Scientist: The target is a DUF982 domain-containing protein from Rhizobiaceae, possibly just one domain of it: MLSVIWDNALAILLPGMPRAMEIKDPRNAMFVLAEKWPVTYGRAFQRALAFCAKAIEGKCSPSKARLAFLAAAREANVVVVR

The starting design is an 87-residue minibinder: QELEKKIKKALEKAAKETGVSSSSAEKMWKKMMSALDDGDDEDIEELVSAISRLAARALLSVLESGKDTESLEFYIAAISFLDRLED

How does it sit?

Colleague: It binds through helices 3 and 4. Binder A56, L59 and L60 gather around target M30, while L63, I76 and I79 extend the nonpolar surface. Binder S49 lies against target Y41, F45 and Q46, and binder R57, D83 and D87 form salt bridges. Every structure and binding effect here comes from computation, with none measured.

Scientist: Taking that design as the reference, what does the binder mutant V48→L + R53→Y + I79→M do?

Colleague: It is far inferior by the score. In the reference, binder V48 grazes target Q46, R53 lies along target A34, T40 and F45, and I79 meets target L49 and A50. The mutant cannot be placed reliably, so its contacts are unknown and no single mutation can be blamed.

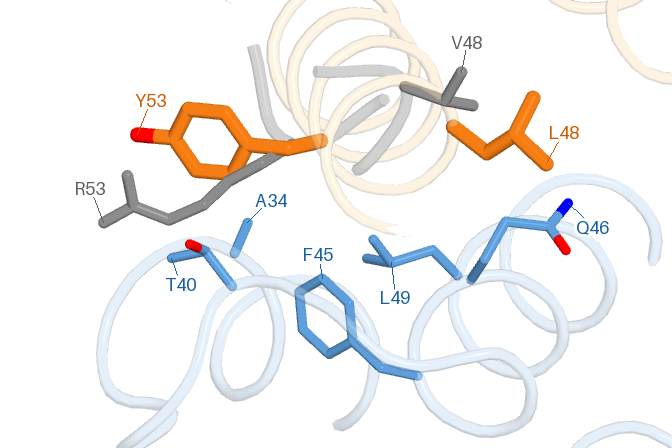
Binder R53→Y and V48→L near target A34, T40, F45 and Q46, with old side chains gray, new ones orange and target residues blue. Dashes in these pictures mark polar contacts in a single prediction; some don't hold up in repeat predictions, and the text doesn't count them.

Scientist: And S49→Q + L63→E + D83→Q?

Colleague: The calculation strongly disfavors it, and again the binding mode is uncertain. The mutations enlarge binder S49 beside the target's aromatic rings, put a charge where L63 meets target R27 and I56, and remove the charge that pairs D83 with target R43. Any of these could contribute.

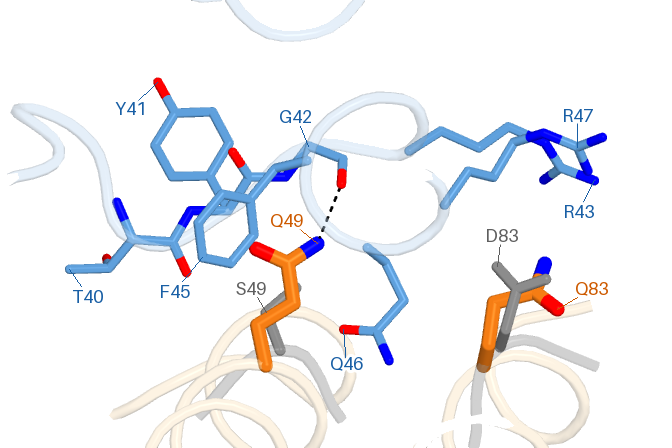
Binder S49→Q and D83→Q with target Y41, R43, F45, Q46 and R47.

Scientist: What about S49→K alone?

Colleague: That is predicted to be severely damaging, with no dependable model of the complex. The binder's serine fits among target Y41, F45 and Q46. A long, charged lysine probably finds too little room there.

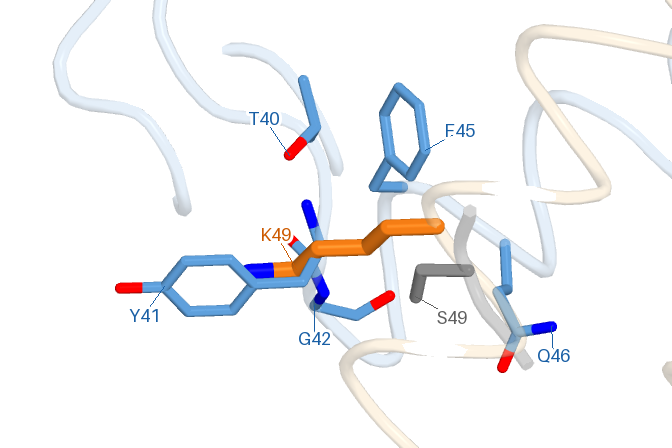
Binder S49→K, laid onto the reference pose, beside target Y41, F45 and Q46.

Scientist: How does E45→I fare?

Colleague: Predicted affinity is higher. The binder's glutamate hydrogen-bonds to the backbone of target R43, whereas isoleucine rests against target G42. Glycine leaves the loop's backbone exposed, and covering it with a nonpolar group may be worth more than a hydrogen bond that competes with water. This mutant becomes the reference.

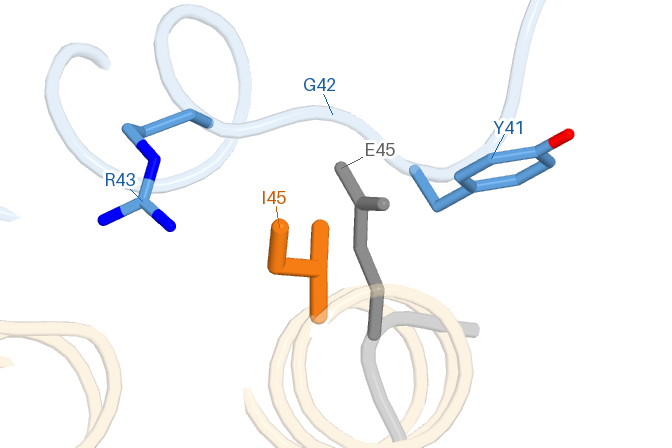
Binder E45→I beside target Y41, G42 and R43.

Scientist: With I45 in place, what does D87→H do?

Colleague: It is inferior by the score. Binder D87 now only brushes target R43, and histidine makes just glancing contact with target R43 and R47. Elsewhere, binder I45 reaches target R43, while binder R57 loses its hydrogen bond to the backbone of target A34. Perhaps histidine gives up an attraction to the arginines without offering a firm contact in return.

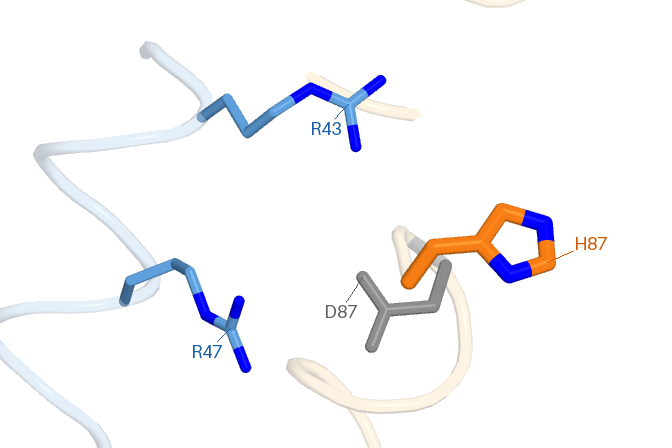
Binder D87→H near target R43 and R47.

Scientist: What happens with D83→N?

Colleague: It is predicted to be tolerated, with no real gain, so D83 stays. In this reference, the binder's aspartate forms a salt bridge with target R47. Asparagine loses that but still lies against target Q46, R47 and A50, which suggests that fit matters more than charge here.

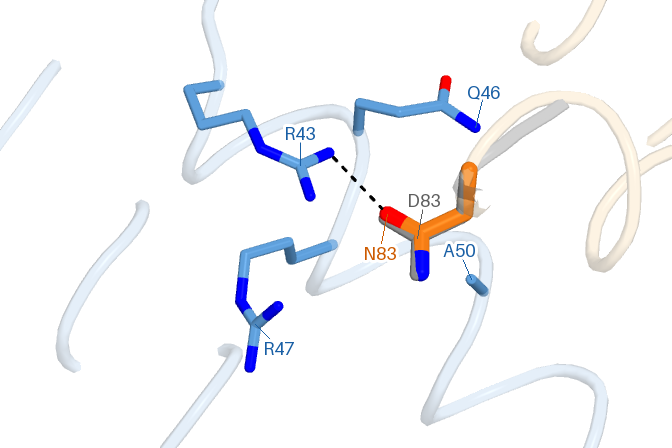
Binder D83→N with target R43, Q46, R47 and A50.

Scientist: And S52→Q?

Colleague: Predicted affinity drops. The binder's serine hydrogen-bonds to target Q46, while glutamine merely leans against it. Although glutamine can form hydrogen bonds, it is probably too long to make this one.

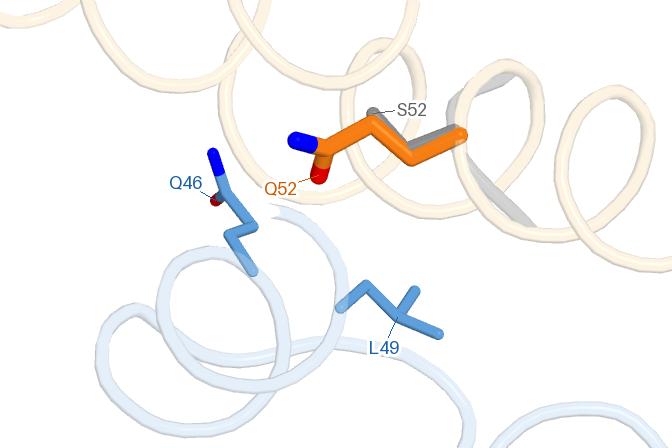
Binder S52→Q near target Q46 and L49.

Scientist: What is the result for A56→K?

Colleague: It is heavily disfavored by the calculation, which finds no convincing placement. Binder A56 sits against target M30 in the nonpolar middle of the interface. Lysine would presumably crowd that spot and bury a charge.

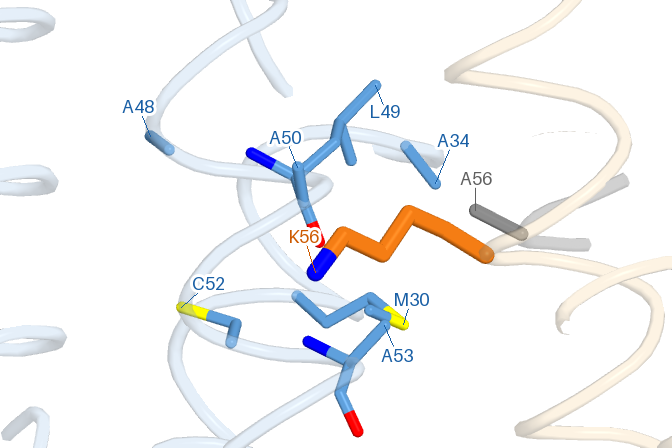
Binder A56→K, laid onto the reference pose, among target M30, A34, L49 and A53.

Scientist: How about E46→R + S49→G + I76→T?

Colleague: The combination is about level by the score, and the reference stands. Binder R46 keeps the contact with target Y41 and adds a hydrogen bond to it. Binder G49 loses the serine's hydrogen bond to the backbone of target G42 and touches its neighbours only lightly. Binder T76 still meets target A53 and E57 and adds K54.

Elsewhere, binder L63 reaches target M1, binder E73 pairs with target K59, and binder R53 leaves target F45. Gains and losses may cancel, but they cannot be separated.

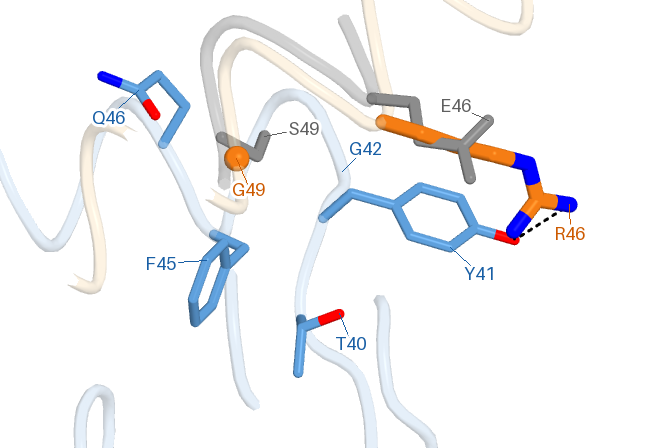
Binder S49→G and E46→R with target T40, Y41, G42, F45 and Q46.

Scientist: What does S80→D give?

Colleague: Lower predicted affinity. The binder's serine hardly reaches target K54, whereas aspartate forms a salt bridge with it. Binder I76 also reaches that lysine and binder D87 pairs with target R43 and R47, though binder R57 loses its bond to the backbone of target A34. These mostly added contacts don't explain the decline. New salt bridges are no guarantee of a better prediction.

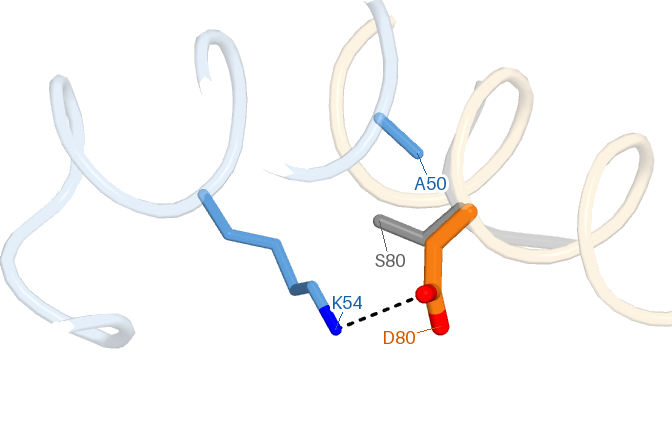
Binder S80→D near target A50 and K54.

Scientist: And V48→N?

Colleague: The calculation is essentially indifferent, so V48 stays. The binder's valine rests against target Q46, and asparagine hydrogen-bonds to it instead. Binder E46 also gains a bond to the backbone of target G42. The polar contacts may only repay the cost of shedding water.

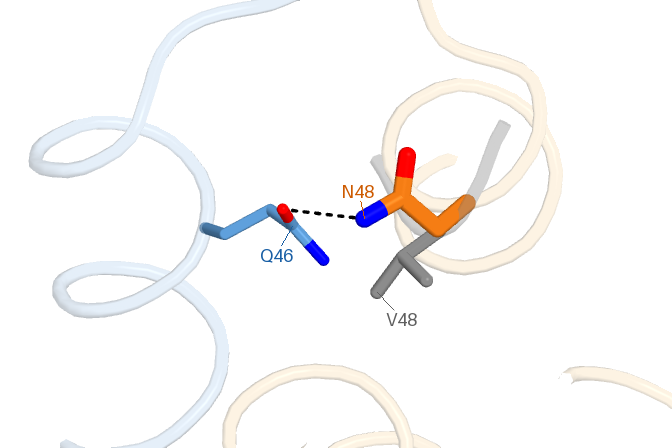
Binder V48→N beside target Q46.

Scientist: What about R53→M + L59→I + I79→L?

Colleague: Predicted affinity is much lower. Binder M53 still touches target A34 and T40, but loses target F45 and the arginine's hydrogen bond to the A34 backbone. Binder I59 stays against target M30. Binder L79 keeps target L49 and A50, loses target A53, and forms a backbone hydrogen bond with target Q46. Losing the arginine is a plausible cause, but altered branching at the other positions could also spoil the fit.

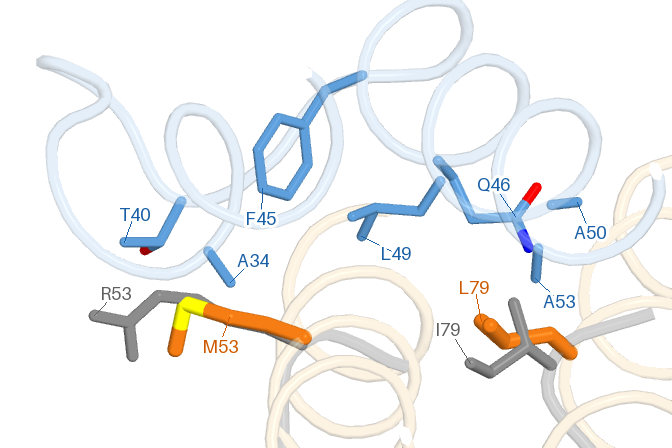
Binder R53→M and I79→L with target A34, T40, F45, L49 and A50.

Scientist: How does A56→S come out?

Colleague: It is predicted to be very damaging, and the complex cannot be modelled with confidence. Serine is scarcely larger than alanine, so bulk alone is an unlikely explanation for both this and lysine. The spot beside target M30 seems to need a nonpolar side chain, and serine's weaker preference for helices may add to the cost.

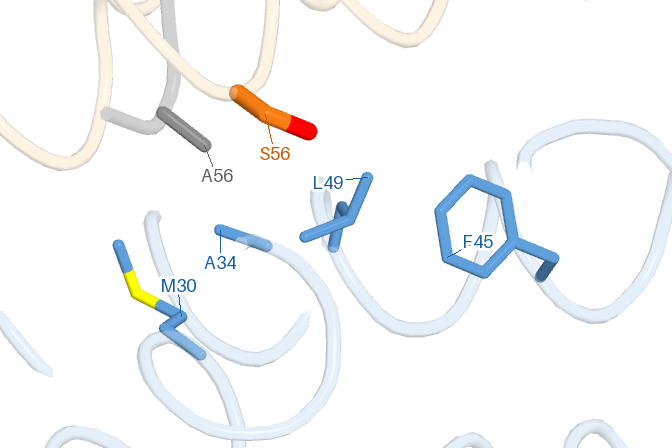
Binder A56→S near target M30, A34, F45 and L49.

Scientist: And E46→R + E86→L + D87→Q?

Colleague: It is far superior by the score and becomes the reference. Binder R46 adds a hydrogen bond to its contact with target Y41. Binder L86 keeps the backbone hydrogen bond with target R43 and now lies against target Q46. Binder Q87 replaces a faint contact with target R43 by resting along target R47 and hydrogen-bonding to it, which histidine did not do.

Binder I45 also reaches target R43, while binder R53 leaves target F45 and binder R57 loses its bond to the target A34 backbone. Closer fit around the target's arginines may drive the gain, but no mutation can take sole credit. R46 also appeared in a neutral combination.

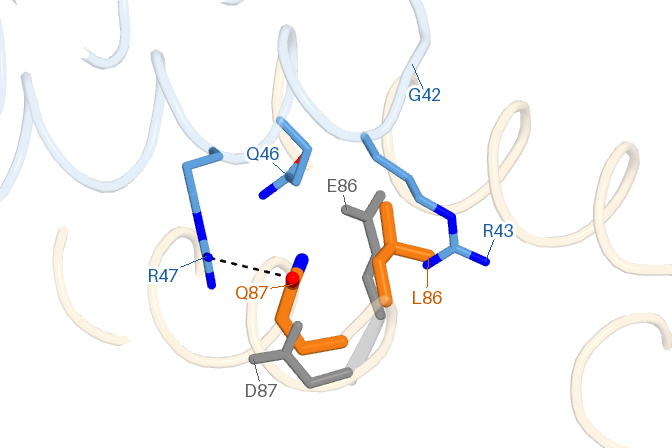
Binder E86→L and D87→Q with target G42, R43, Q46 and R47.

Scientist: From there, what does E42→I + S52→Y + E64→D do?

Colleague: The calculation disfavors it by a wide margin. Binder I42 loses the glutamate's faint contact with target Y41, and binder D64 turns a light touch on target R27 into a salt bridge. Binder Y52 lies against target Q46 and L49 without the serine's hydrogen bond, although binder S49 gains one to Q46.

Binder I45 and I76 lose target R43 and A53, respectively, and binder E73 moves away from target E57. The bulky tyrosine may shift the helices, in keeping with the glutamine result, but it is not tested alone.

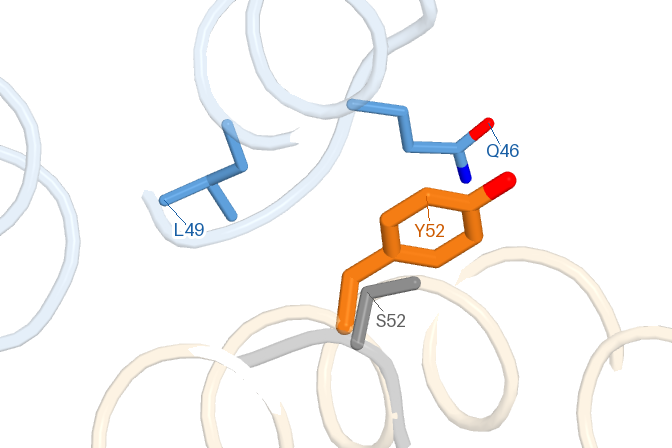
Binder S52→Y beside target Q46 and L49.

Scientist: What about E73→T?

Colleague: Predicted affinity is about unchanged, so E73 stays. The binder's glutamate sits near the similarly charged target E57, and threonine removes that pairing while only skimming the residue. The repulsion is probably weak, perhaps because water screens it.

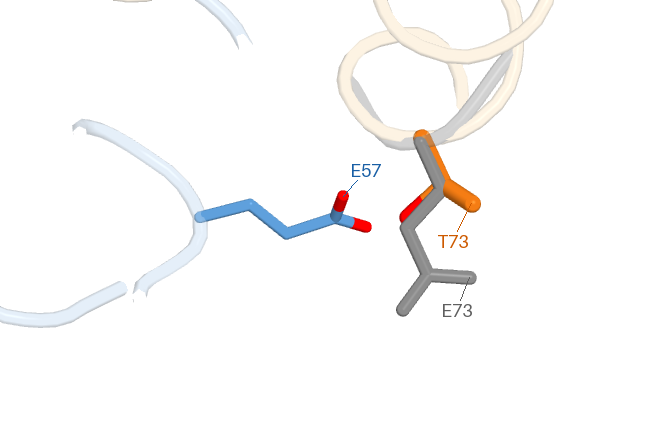
Binder E73→T near target E57.

Scientist: Which design is best overall?

Colleague: The one carrying E45→I + E46→R + E86→L + D87→Q. It is far superior to the start by the score, with a confidently predicted interface: QELEKKIKKALEKAAKETGVSSSSAEKMWKKMMSALDDGDDEDIIRLVSAISRLAARALLSVLESGKDTESLEFYIAAISFLDRLLQ

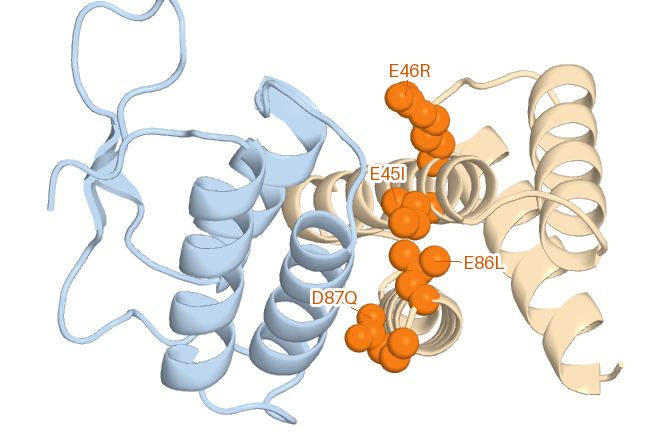
The final complex, with the target pale blue, the binder pale orange and side chains that differ from the start as orange spheres.

Scientist: So what does this target want from a binder?

Colleague: The predictions favor a nonpolar centre with small residues at the close approaches. Binder A56 belongs against target M30, flanked by L59 and L60, with L63, I76 and I79 continuing the surface, though those five are not tested individually. They favor a small residue at binder 49 and serine at 52 to hydrogen-bond with target Q46. Binder R53, bonded to the backbone of target A34, is sensible to keep, though it changes only in combinations.

At the edge, they favor isoleucine at binder 45 over target G42. As a set, they favor binder R46 by target Y41, binder L86 by target Q46 and binder Q87 along target R47. Binder positions 48, 73 and 83 allow some latitude.

The calculations argue against lysine at binder 49, polar or charged residues at 56, larger ones at 52, aspartate at 80 and histidine at 87. Here, close fit appears to count for more than extra salt bridges.